Mutational analysis of a minibinder against a helix-turn-helix transcriptional regulator

The target was a helix-turn-helix transcriptional regulator from Alphaproteobacteria.

Target sequence: MDKNVAIGLYGIPADALHLVMTRSTIRMHHDVNWRVEKSVDQHDLVVCLTGRGEYVLNGQRVSLSPGEGMLIPAGSHFRGWRATGGLYTGIAQHFRLDLFNEVDLLSQMELHITARFRRWEMMEPVVQYYRSIAPQTTTNLIQQHMFMFILLEFLDAAFVRWREQALINTAGSDALSLHIMLMAADISRDPMNEQVVEQSLERRPYNPDYLTRAFRDKIGHTPRRFRELKRMEYAMSLLATGHSVKQTAARTGYADPLYFSRQFRKLSGTSPSAYRLSRRHIVEGEANADHPDHTRGTYTSKITEEAR

Starting binder sequence: MLKLKDFDYRFEYKGEKYLVLIKDNSLKVYNGDTKDIIYSSEFDSKEATEETVKEQVVNFLSHDGVKPEDIELEKV

All structures and outcomes reported here were predicted by a structural model and, though plausible, have not been checked by experiment.

(1) The first candidate carried Asn59→Gln in the binder's first helix, and ranked far worse than the starting design, which served as the baseline. Asn59 had hydrogen-bonded to target Ser24 and rested against target Ile26, whereas the mutant could not be placed reliably on the target. Glutamine keeps the amide but adds a methylene group, suggesting that side-chain length mattered here.

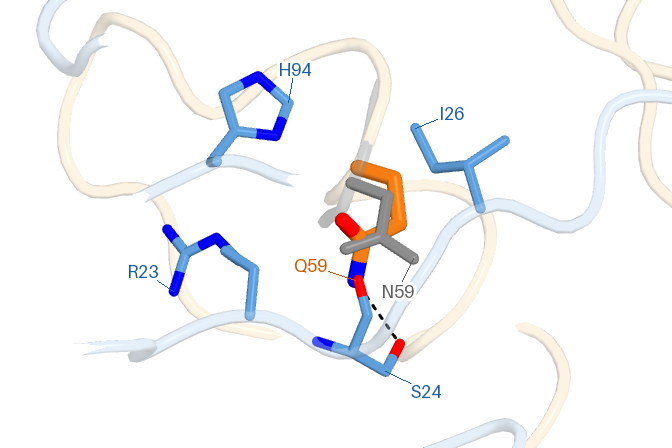
Asn59→Gln, with the old side chain in gray, the new one in orange, and target Arg23, Ser24, Ile26 and His94 in blue. Dashes in these pictures mark polar contacts in a single prediction; the discussion ignores those that don't recur across predictions.

(2) With Ser40→Asp/Thr52→Asp/Val58→Leu, computed binding went down sharply. In the binder's fourth strand, Asp40 kept the backbone pairing with target His29, but lost serine's additional hydrogen bond to that backbone and brought a negative charge near target Asp31. In the helix, Asp52 gained contact with target Thr137, and Leu58 lay against target Arg23 in place of a backbone hydrogen bond. Charge repulsion at position 40 was a plausible cause, although no mutation was tested separately.

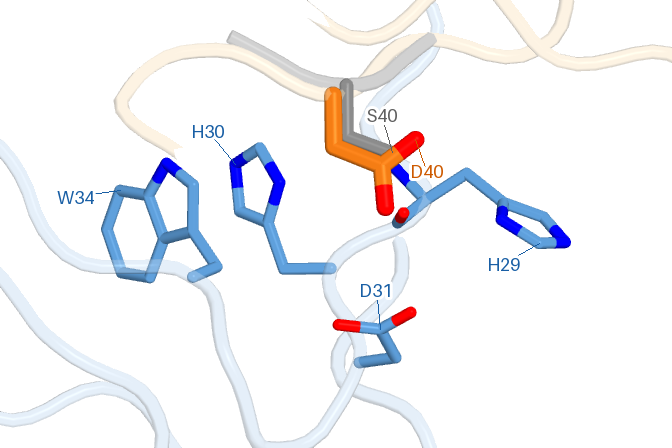
Ser40→Asp, shown with target His29, His30, Asp31 and Trp34.

(3) Asn59→Asp was predicted to be severely damaging. No dependable binding arrangement replaced the one in which Asn59 met target Ser24 and Ile26. Aspartate is nearly the same size as asparagine, but it is charged and its side chain cannot donate a hydrogen bond. Taken with the glutamine result, this implied that the site needed both the short reach and the neutral amide.

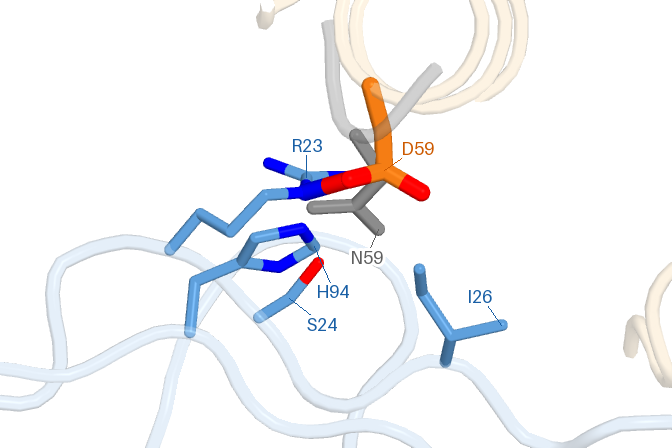
Asn59→Asp, shown with target Arg23, Ser24, Ile26 and His94.

(4) The candidate Ile38→Thr/Glu42→Leu/Asp64→Leu ranked far below the baseline, and its position on the target was uncertain. Previously, the backbone of Ile38 had bonded to target Trp34, Asp64 had touched target Gln42, and Glu42 had formed salt bridges with target Arg27 and Arg131. Leucine offers those arginines no countercharge, which may have contributed, though the other mutations could share the blame.

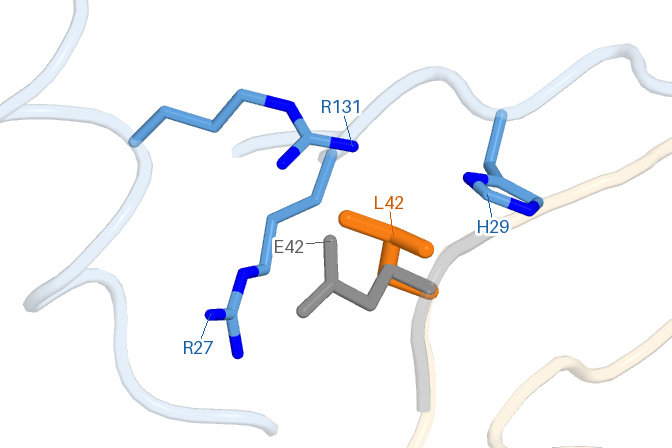
Glu42→Leu superimposed on the earlier design's pose, with target Arg27, His29 and Arg131.

(5) When Glu42→Tyr was made alone, computed binding fell steeply. The glutamate had paired its backbone with target Arg27 while its carboxylate engaged that arginine and target Arg131; with tyrosine, the model found no convincing complex. A bulky, neutral ring appeared to be a poor substitute for an acid beside this positively charged patch.

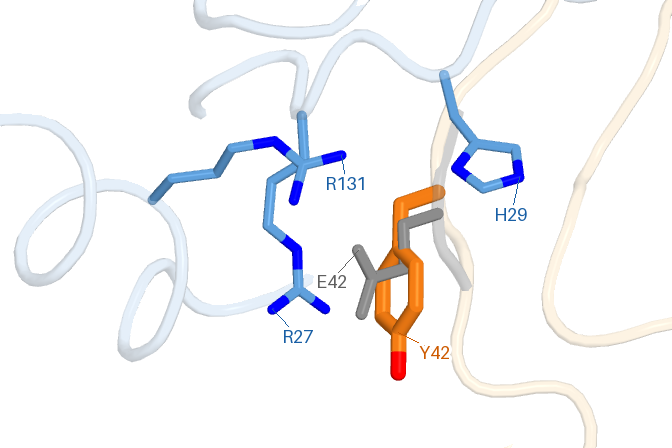
Glu42→Tyr, shown with target Arg27, His29 and Arg131.

(6) Ser41→Thr/Glu42→Arg/Val66→Ser was predicted to be highly damaging and left the binder without a well-defined placement. Ser41 had only grazed target Arg27 and His29, and Val66 had bonded to target Arg23 through its backbone. The charge reversal at position 42 was the likeliest culprit, since it would set an arginine against the target's own, but it was not isolated.

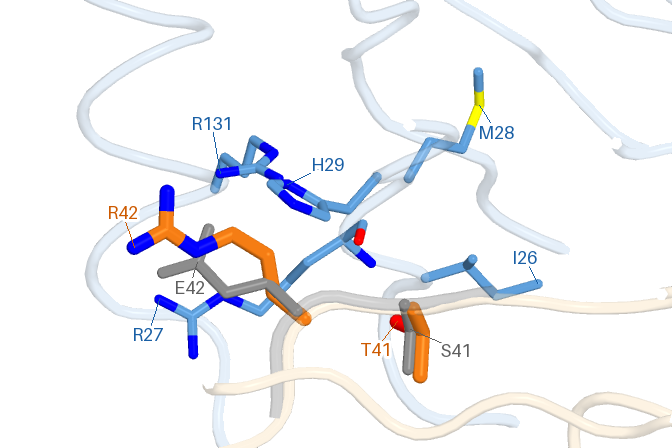
Glu42→Arg and Ser41→Thr overlaid on the earlier design's pose, with target Ile26, Arg27, Met28, His29 and Arg131.

(7) The pair Glu42→Gln/Phe43→Ile ranked much worse, and no reliable contacts could be assigned. Glutamine preserves the shape of glutamate without its charge, so the result again pointed to a need for an acid at position 42. However, the loop residue Phe43, which had leaned on target Gln136, was replaced at the same time.

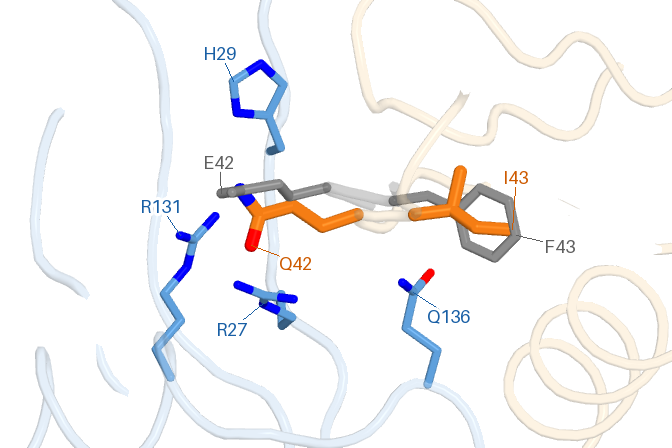
Glu42→Gln and Phe43→Ile overlaid on the earlier design's pose, with target Arg27, His29, Arg131 and Gln136.

(8) For Asp36→Glu/Asp44→Gln/Asn59→Tyr, computed binding went far down, and the modelled complex was unreliable. In the baseline, Asp36 lay against target Arg35 and the backbone of Asp44 bonded to target Gln136. Because even conservative replacements of Asn59 had fared badly, a large ring beside target Ser24 and Ile26 could have been enough to explain the loss.

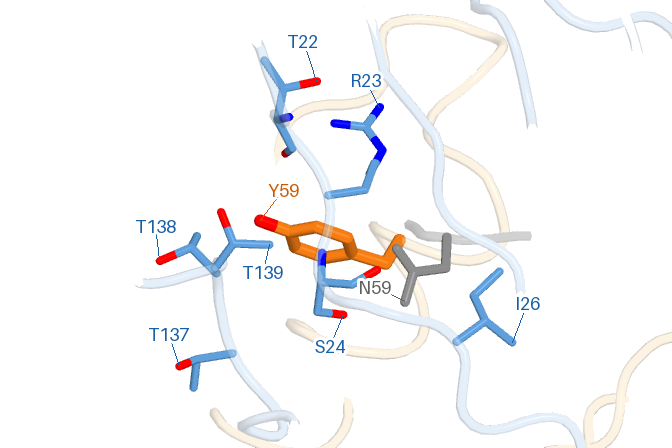
Asn59→Tyr superimposed on the earlier design's pose, with target residues including Arg23, Ser24, Ile26 and Thr137.

(9) Ser26→Leu, in the binder's third strand, was predicted to be advantageous and became the new baseline. Serine had scarcely reached target His29, whereas leucine packed against it, probably covering more of the ring with its larger nonpolar side chain. The binder's fourth strand adjusted too: Ile37 met target Asn33, Ser41 bonded to the backbone of target Arg27, and Glu42 touched target His29, while Ile38 lost its backbone bond to target Trp34.

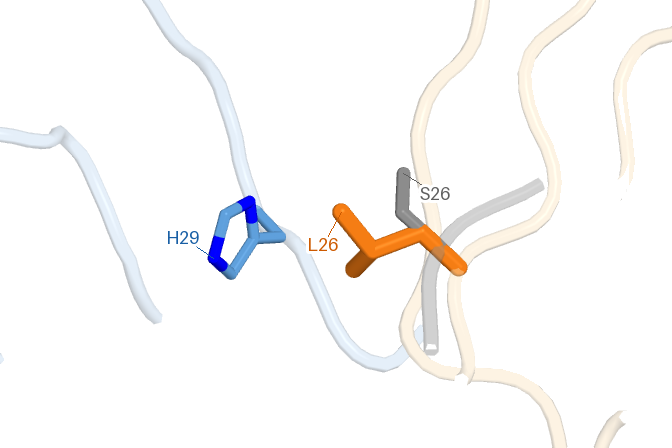
Ser26→Leu, shown with target His29.

(10) Adding Ile37→Val/Ser62→Asp raised computed binding, and both mutations were carried forward. Ser62 had only brushed target residues Lys38 to Asp41 in the baseline, but Asp62 contacted and hydrogen-bonded to target His94. Val37 retained the contact with target Asn33 and the backbone pairing with target Arg35, though not the backbone bond to Asn33. Elsewhere, Asp64 was no longer close to the like charge of target Asp41, and Glu42 lost its salt bridge to target Arg27, which was apparently dispensable. The new loop contact offered a reasonable explanation for the gain, but the two mutations were not separated.

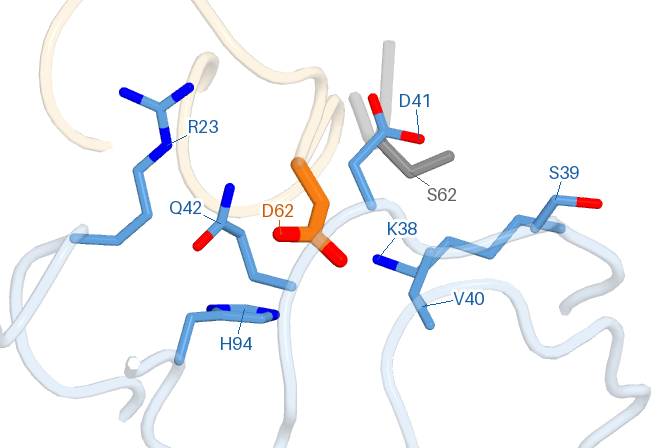
Ser62→Asp, shown with target Arg23, Lys38 to Gln42, and His94.

(11) The candidate Ile38→Asn/Glu55→Ile/His63→Asp ranked better and replaced the baseline. Asn38 hydrogen-bonded to the backbone of target Arg35, where isoleucine had made little contact, and Ile55 rested on target Thr137 as glutamate had. Asp63 gave up a backbone bond to target Arg23 and sat near the like charge of target Asp41, changes that did not explain an improvement. Its neighbor Asp62, however, exchanged the hydrogen bond to target His94 for a salt bridge with Arg23 and a bond to the backbone of Asp41, while binder Val66 released Arg23. The benefit may therefore have come from the strand, the rearranged loop or the more nonpolar helix residue.

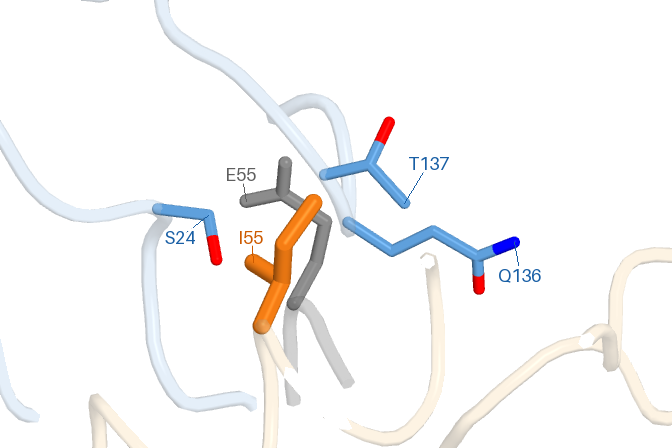
Glu55→Ile, shown with target Ser24, Gln136 and Thr137.

(12) Phe43→Asn was predicted to be tolerated, ranking about level with the baseline, and was not kept. By this stage Phe43 made only glancing contact with target Gln136. Asparagine packed against that residue, but binder Asp44 lost its backbone bond to it. These small changes may have offset one another, and the aromatic ring seemed unnecessary in this background.

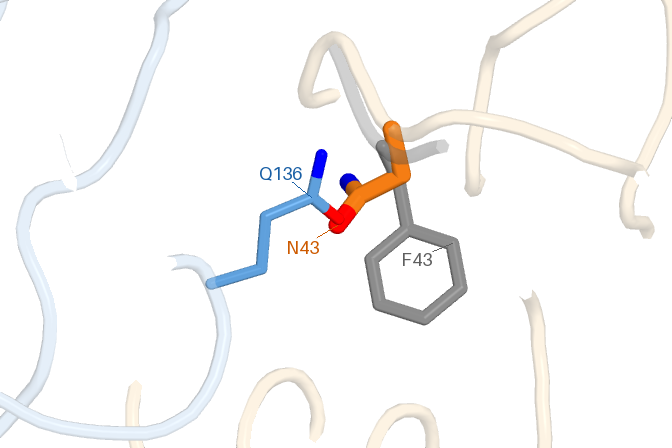
Phe43→Asn, shown with target Gln136.

(13) With Val37→Ile/Tyr39→Trp, computed binding went down, and the baseline was retained. Ile37 made the same contacts with target Asn33 and Arg35 as valine, and Trp39 lay against target Ile26 as tyrosine had. Farther away, binder Asp62 regained its bond to target His94 and lost that to the backbone of target Gln42. The contacts gave no clear explanation, although both mutations added bulk to the fourth strand.

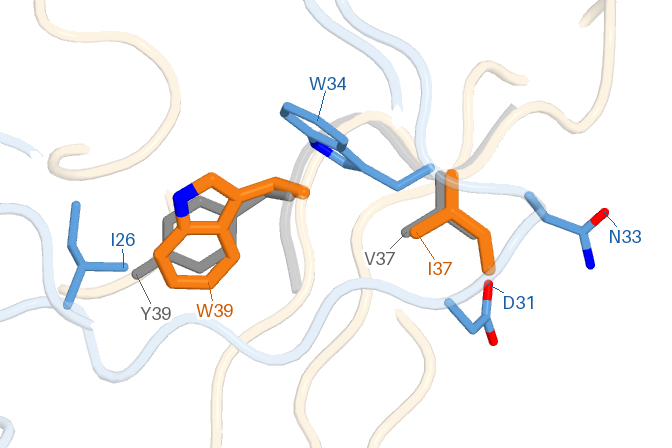
Val37→Ile and Tyr39→Trp, shown with target Ile26, Asp31, Asn33 and Trp34.

(14) Asp64→Asn left computed binding essentially unchanged and was not adopted. Asp64 had formed a salt bridge with target Arg23 while lying near the negative charge of target Asp41. The neutral amide hydrogen-bonded to Arg23 instead and kept the bonds to target Asp41 and Gln42, while binder Glu47 gained a bond to target Gln136. Removing an attraction together with a repulsion plausibly produced little net effect.

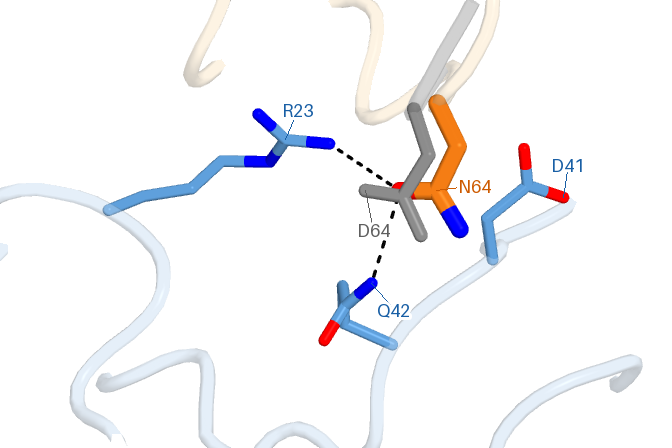
Asp64→Asn, shown with target Arg23, Asp41 and Gln42.

The best design overall was candidate 11, which had accumulated Ser26→Leu/Ile37→Val/Ile38→Asn/Glu55→Ile/Ser62→Asp/His63→Asp. It ranked far better than the starting design, and its interface was predicted with confidence.

Final binder sequence: MLKLKDFDYRFEYKGEKYLVLIKDNLLKVYNGDTKDVNYSSEFDSKEATEETVKIQVVNFLDDDGVKPEDIELEKV

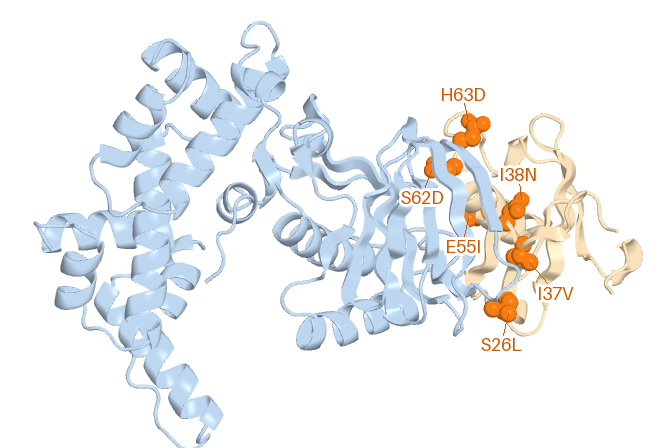
The final complex, with the target in pale blue, the binder in pale orange, and side chains that differ from the start as orange spheres.

Taken together, the predictions favored a binder whose fourth strand paired with the target backbone, through position 37 at target Asn33 and Arg35, position 40 at His29, and position 42 at Arg27. The clearest side-chain preferences were glutamate at binder position 42, facing target Arg131, and asparagine at 59, meeting target Ser24 and Ile26. Leucine at 26, against target His29, was the only individually demonstrated gain. Valine at 37, asparagine at 38, isoleucine at 55 and aspartates at 62 and 63 were favored in combinations, with Asp62 engaging target Arg23 and His94. Binder positions 43 and 64 each accepted asparagine. The predictions argued against neutralizing or reversing the charge at 42 and against lengthening or charging the side chain at 59. Less certainly, they also disfavored an acid at 40 beside target Asp31, and added bulk at 37 and 39 together.